Researcher: The target is a DUF3757 domain-containing protein from Yersinia, possibly just one domain of it, and the design is a 74-residue minibinder.

Target: MTTKLVALSLFLFSQYILADEKFSCPSKSEINHQQGVYTSNDGKWLGVSLGTENNGYINSFMHVIYIPYKNLDQKIGTLTSCKYSLEFGSVDMYFRDEDSLGDGGMYLSIEGEINWLKSPELLYGSEAYMCTATHTNQCILKRLTHDIVSAYKATF

Starting design: QNFFGSFRYNRVGQLYEYVSEKLSKDDSEKAQDLKKKLQEIEDEFKESIEDEESERELKKLIIEILEILQEYLK

Modelled complex:
Amino acid sequence: MTTKLVALSLFLFSQYILADEKFSCPSKSEINHQQGVYTSNDGKWLGVSLGTENNGYINSFMHVIYIPYKNLDQKIGTLTSCKYSLEFGSVDMYFRDEDSLGDGGMYLSIEGEINWLKSPELLYGSEAYMCTATHTNQCILKRLTHDIVSAYKATF
Amino acid sequence: QNFFGSFRYNRVGQLYEYVSEKLSKDDSEKAQDLKKKLQEIEDEFKESIEDEESERELKKLIIEILEILQEYLK
């Protein structure tokens, strides 16, 4: 009786899962600074250069680090920060809109993405993956929806 | 230095000290109000973290401190 509706629902759910949102660090052209505070054009990335207030403009992207959440079987995690070199020193940029998923967390996957290398050592006490590609659009993550994360948490 | 200076929270501690120093140089009511908010972040952190650290909680603290600095500079 309801078998066709269940199959259609599963098919649509599979299609929905495949439409994961790409996520990456902001390009250096999207970052502005004033008084030592660095912000992206959309206001979602924020950083401060430690040291002097006049550390200058962004020279290049350096790297981004991904850390799996311990309780999600190493398959879902978050970014630490996006690191950029400046005229003097460096800046770490942090994504401030993590509450967009409604539970205070950012849920990202690097599964199937290239350019991510597992660190041979723990970083800040955690397993870590690093992307050091030249441009931020080469360090791609998939941003997962709350429904997908909740389904995963319920399974194992 | 403060408890943010442990090896586990060195990133947070460096940022906290930077913002605290900037606010301490300013006697205005705005700066003093923001310094009070900064101290509240430290107090809440001390209450919550003793058993396990997560990257999400660390970033939450960093973002809160950065937002204090951004507000100060507006």

Where does it sit?

Modeller: On target strands bearing Val37, Leu46, Val48, Thr80 and Tyr94, bordered by loops carrying Leu50, Glu53 and Arg96. The binder's helix 3 makes most of the contacts, joined by helix 1. All structures and binding effects here come from prediction, not laboratory measurement.

Researcher: What does p.Arg56Lys, in helix 3, do?

Modeller: It ranks about level with the start. Lysine keeps the positive charge and still rests against target Gly105, but loses arginine's hydrogen bond to target Tyr107. That bond appears dispensable, and the baseline stays.

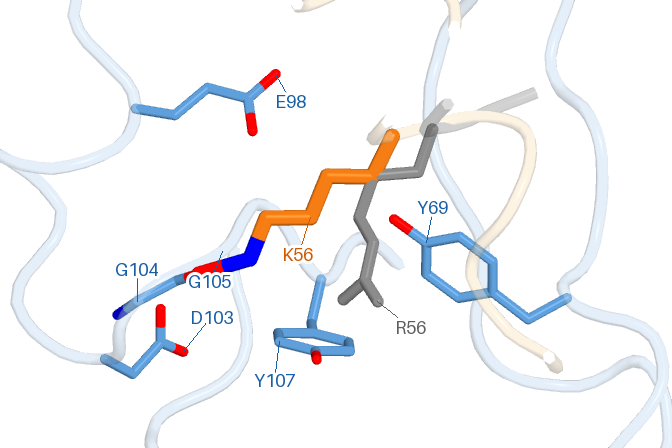
The p.Arg56Lys mutation near target Gly105 and Tyr107, with the old side chain gray, the new one orange and target residues blue. The close-ups each come from a single predicted structure, whose polar contacts are dashed; only those that persist from model to model count as bonds in the text.

Researcher: And p.Ser6His, in the N-terminal loop?

Modeller: It scores above the start and becomes the baseline. Neither residue touches the target consistently. Binder Arg11 gains a hydrogen bond to target Tyr124, so the benefit may be indirect.

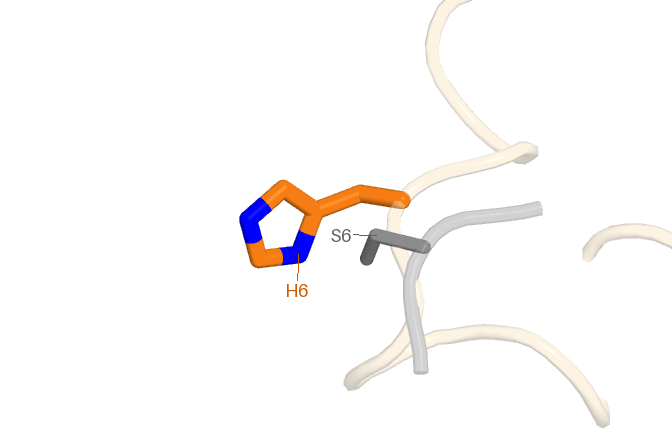
The p.Ser6His mutation, with no target residue close enough to draw.

Researcher: What about p.Leu66Phe, in helix 3?

Modeller: Predicted affinity decreases sharply, and the mutation is dropped. Leucine lies against target Leu46, Gly47 and Val48, whereas the variant has no reliable docked position. The rigid ring is probably too bulky for that spot.

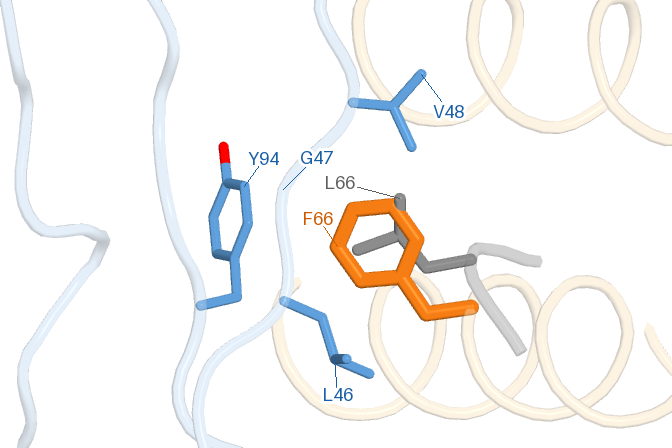
The p.Leu66Phe mutation beside target Leu46, Gly47, Val48 and Tyr94.

Researcher: How does p.Glu53Leu fare, in the loop before helix 3?

Modeller: It ranks worse, so the glutamate stays. Its contact with target Tyr69 disappears, as does binder Arg11's bond to target Tyr124. Leucine finds no lasting partner, and this loop position may prefer a polar side chain.

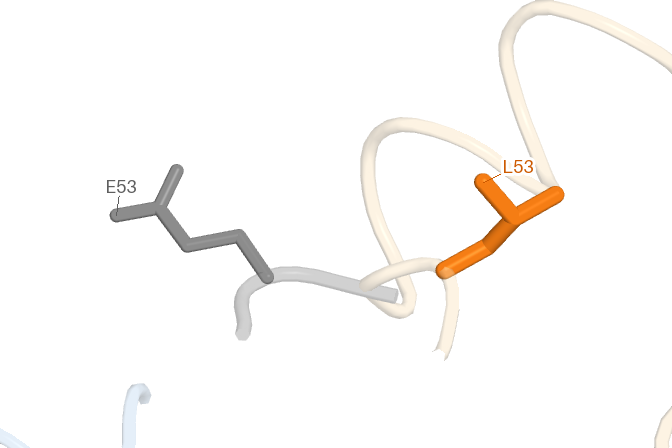
The p.Glu53Leu mutation, with the old binder laid onto the new pose.

Researcher: And p.Lys22Met, in helix 1?

Modeller: This is expected to be a weaker binder and is set aside. Lysine forms a salt bridge with the target's Glu53, which uncharged methionine cannot replace. That loss plausibly explains the result, though binder Arg11 also releases target Tyr124.

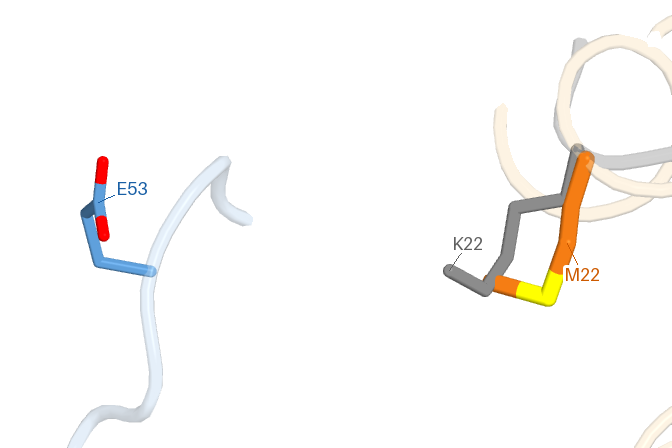
The p.Lys22Met mutation near target Glu53.

Researcher: What happens with p.Phe7Gln/p.Leu66Ala/p.Gln70Glu?

Modeller: Predicted affinity increases, and all three enter the baseline. In helix 3, Glu70 turns glutamine's glancing contacts into a salt bridge with target Arg96 and packing against target Val37. Ala66 retains only target Leu46, while binder Leu15 now reaches target Val48. Gln7, in the loop, grazes target Tyr124. Charge pairing and a closer fit could both help, but their shares cannot be separated. Binder Arg11 loses its bond to Tyr124 here too, so that bond is not required for a gain.

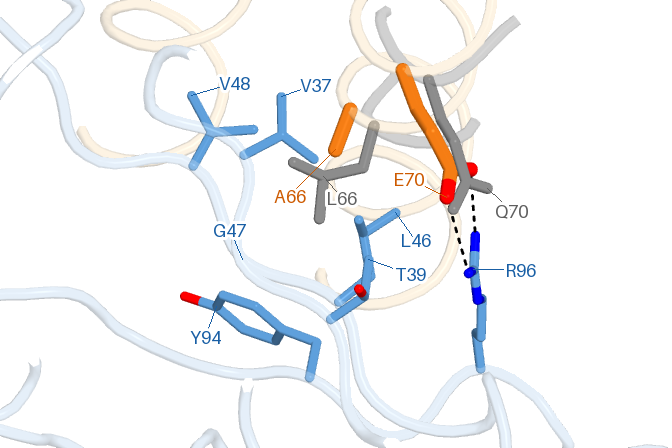
The p.Leu66Ala/p.Gln70Glu mutations among target Val37, Leu46, Val48 and Arg96.

Researcher: Where does p.Lys22Gly/p.Ala66Ile/p.Glu67Tyr land?

Modeller: Far below the baseline, so none is kept. The complex cannot be modelled with confidence. Glycine and tyrosine remove the charges that pair with target Glu53 and Arg96, and isoleucine puts a branched side chain where alanine meets target Leu46. Any of these could be responsible.

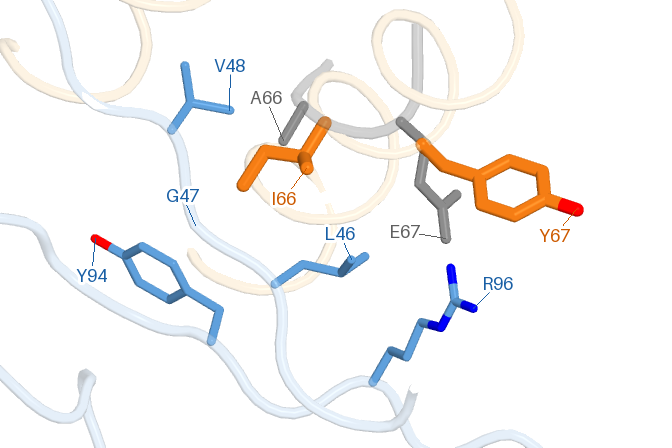
The p.Ala66Ile/p.Glu67Tyr mutations near target Leu46, Val48 and Arg96.

Researcher: And p.Arg8Tyr/p.Tyr18Asn/p.Glu70Met?

Modeller: The ranking is essentially unchanged, and so is the baseline. In helix 1, Asn18 gives up tyrosine's packing on target Val48 and Leu50, only brushing Gly51. Met70 keeps target Val37 but cannot pair with Arg96. Meanwhile, loop position 8 moves from target Tyr124 to Thr80 and Tyr94, and binder Phe3 and Phe4 gain hydrophobic contacts. Gains and losses may cancel.

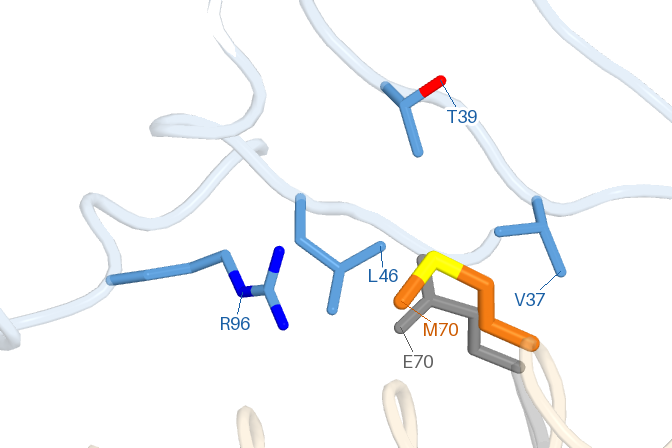
The p.Glu70Met mutation near target Val37, Thr39, Leu46 and Arg96.

Researcher: What does p.Gln14Glu do in helix 1?

Modeller: It scores about the same and is not adopted. Both similarly sized side chains just skim target Leu50, which offers the new charge nothing to pair with.

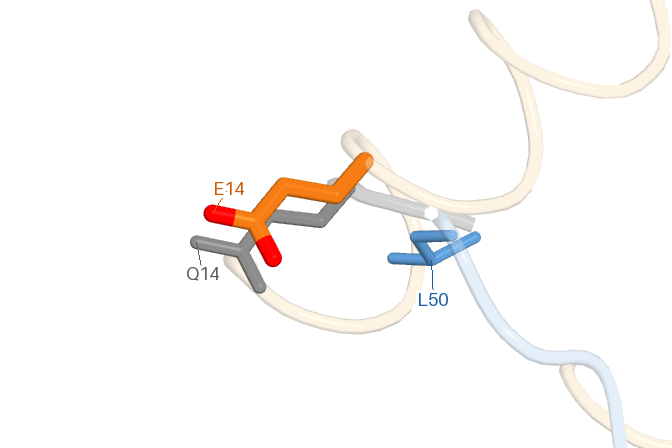
The p.Gln14Glu mutation beside target Leu50.

Researcher: How about p.Glu55Asp/p.Ile63Lys, both in helix 3?

Modeller: The pair ranks far worse and is discarded. The shorter Asp55 leaves target Thr80 for Tyr124. Ile63 packs against target Tyr94 and Arg96, but lysine keeps only Arg96, bringing like charges together. Lost packing and repulsion are plausible causes, though neither mutation is tested alone.

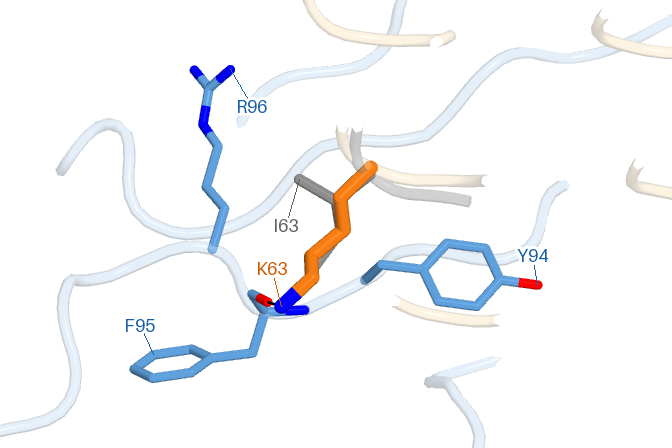
The p.Ile63Lys mutation beside target Tyr94, Phe95 and Arg96.

Researcher: And p.Gln14Glu/p.Arg56His/p.Leu73Val?

Modeller: This is expected to be a stronger binder and takes over as the baseline. His56 loses the bond to target Tyr107, keeps one to the Gly104 backbone, and packs against Gly104 and Gly105. Glycines leave the backbone exposed, which may suit a flat ring. At the end of helix 3, Val73 retains target Gln35 and adds Val37 and a backbone hydrogen bond to Gln34. Glu14 still skims target Leu50 and makes no clear difference alone, so the other two are the likelier contributors.

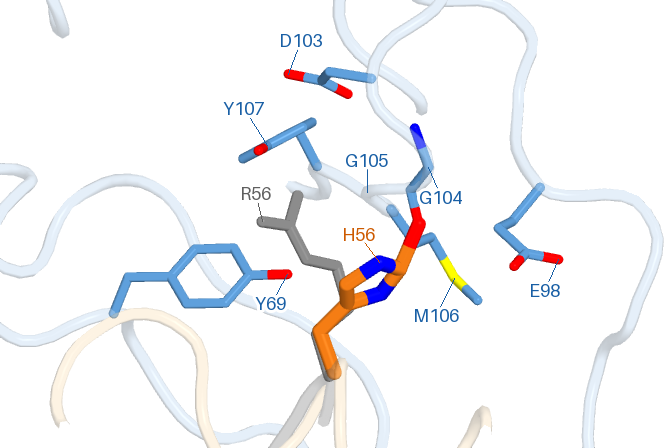
The p.Arg56His mutation beside target Gly104, Gly105 and Tyr107.

Researcher: What comes of p.Phe3Ile/p.Glu55Phe/p.Leu58Ala?

Modeller: Predicted affinity decreases, and the baseline holds. Phe55 keeps target Thr80 but trades Thr78 for Ile67 and Tyr124, and Ile3 loses a faint contact with target Leu123. Position 58 has no stable target contact either way, so trimming it might loosen the binder's own packing. Binder Arg11 also loses a hydrogen bond to target Tyr94 and approaches the like-charged Lys83. No single cause stands out.

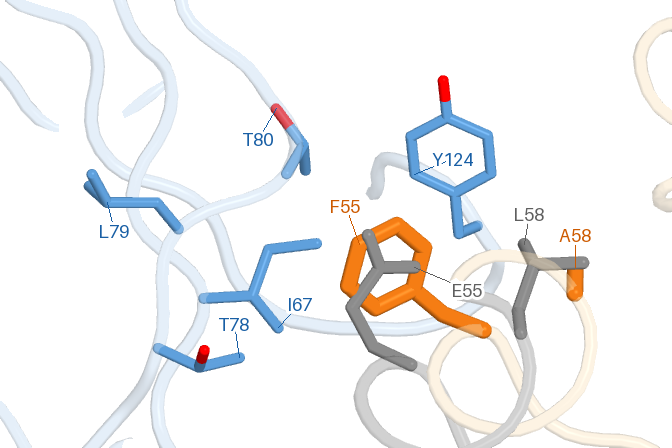
The p.Glu55Phe/p.Leu58Ala mutations, with target Ile67, Thr78, Thr80 and Tyr124.

Researcher: And p.Phe4Val/p.Ile63Asp?

Modeller: It scores far below the baseline and goes no further. No dependable binding pose emerges. Phe4 only grazes target Leu123 and Tyr124, whereas Ile63 packs on target Tyr94 and Arg96. With both lysine and aspartate appearing in poor variants, position 63 probably needs a nonpolar side chain, although accompanying mutations cloud both cases.

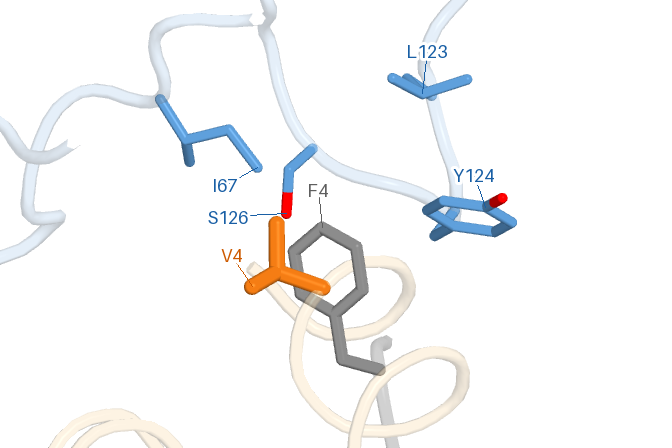
The p.Phe4Val mutation near target Leu123 and Tyr124, with the variant laid onto the earlier pose.

Researcher: What about p.Phe3Met/p.Glu67Arg/p.Glu70Val?

Modeller: A much weaker binder is expected, so these are left behind. Both glutamates form salt bridges with target Arg96, and both bridges vanish. Arg67 puts a positive charge near it, Val70 keeps target Leu46 but loses Val37, and Met3 makes no lasting contact. The earlier Met70 variant holds its rank with Glu67 present, which suggests that Arg96 needs at least one acidic partner.

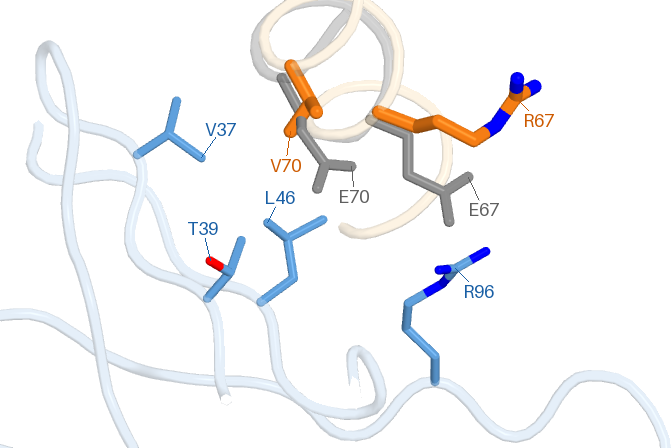
The p.Glu67Arg/p.Glu70Val mutations near target Val37, Leu46 and Arg96.

Researcher: And p.Gln1Met/p.Asn2Ser/p.Phe3Ile, at the N-terminus?

Modeller: Predicted affinity hardly moves, and they are not kept. Positions 1 and 2 stay clear of the target, and position 3 loses just its light touch on target Leu123. This tip seems to contribute little.

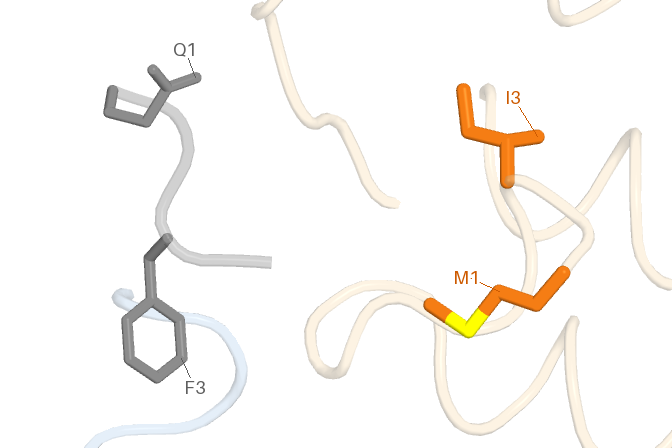
The p.Gln1Met and p.Phe3Ile mutations, with the old binder laid onto the new pose.

Researcher: What does p.Leu69Ala do in helix 3?

Modeller: It ranks alongside the baseline, which keeps its leucine. Leucine packs on target Val37 and Val48, while alanine scarcely reaches them. The contacts do not explain why that loss costs so little.

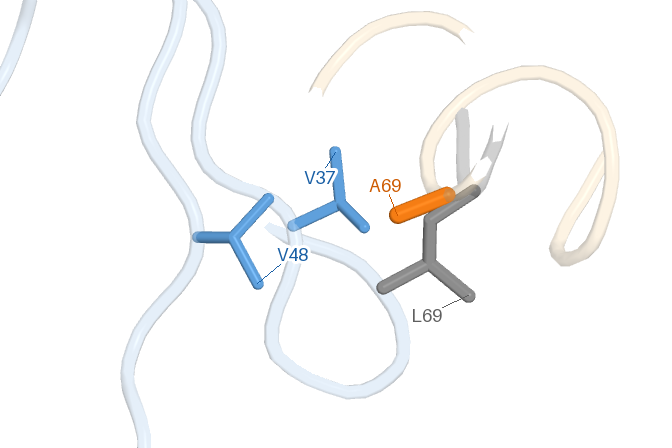
The p.Leu69Ala mutation beside target Val37 and Val48.

Researcher: And p.Glu52Tyr/p.Glu53Gln, in the loop before helix 3?

Modeller: The pair scores above the baseline and is carried forward. Neither position contacts the target steadily, before or after, but binder Arg11 now packs against target Tyr124 and hydrogen-bonds to it. Removing two negative charges might act indirectly, with glutamine staying polar where leucine does not, but the cause is uncertain.

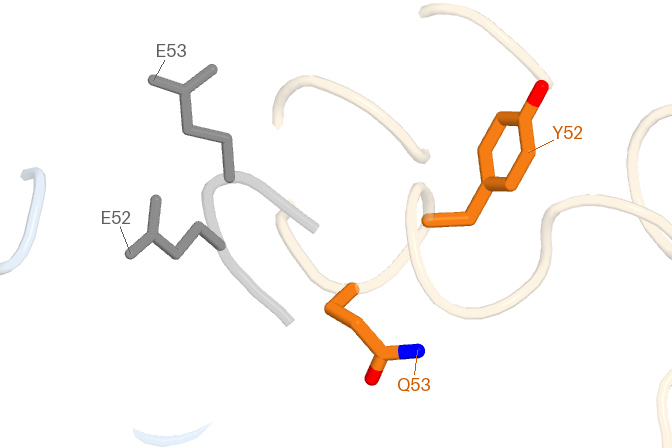
The p.Glu52Tyr/p.Glu53Gln mutations, with the old binder laid onto the new pose.

Researcher: Which design is best overall?

Modeller: That last one. It ranks far better than the start, has a confidently predicted interface, and carries p.Ser6His/p.Phe7Gln/p.Gln14Glu/p.Glu52Tyr/p.Glu53Gln/p.Arg56His/p.Ala66 in place of leucine, together with p.Gln70Glu/p.Leu73Val.

Its sequence is: QNFFGHQRYNRVGELYEYVSEKLSKDDSEKAQDLKKKLQEIEDEFKESIEDYQSEHELKKLIIEIAEILEEYVK

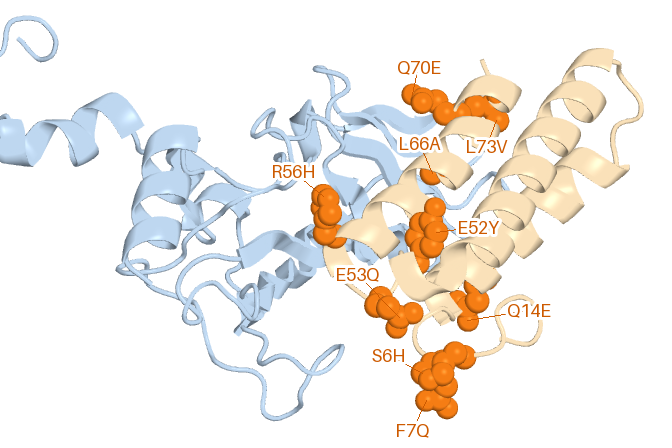
The final complex, with the target pale blue, the binder pale orange and side chains that differ from the start as orange spheres.

Researcher: So what does this target want from a binder?

Modeller: The predictions favor a helix with compact nonpolar side chains against the strands: binder Ile62 and Ile63 on target Tyr94, Ala66 on Leu46, and Val73 by Val37. Charges should complement the target, with binder Glu67 and Glu70 facing Arg96, and Lys22 facing the target's Glu53. Binder Glu55 lies along target Thr78 and Thr80, and His56 against the glycine loop. Binder Lys59, never varied, hydrogen-bonds to target Thr78 and the Leu79 backbone. From helix 1, Leu15 and Tyr18 cover target Val48, and Arg11 meets Tyr124.

The predictions disfavor an aromatic ring at binder position 66, an uncharged residue at 22 and leucine at 53. Less certainly, since the evidence comes from combined mutations, they argue against charge at 63 and against leaving target Arg96 without an acidic partner.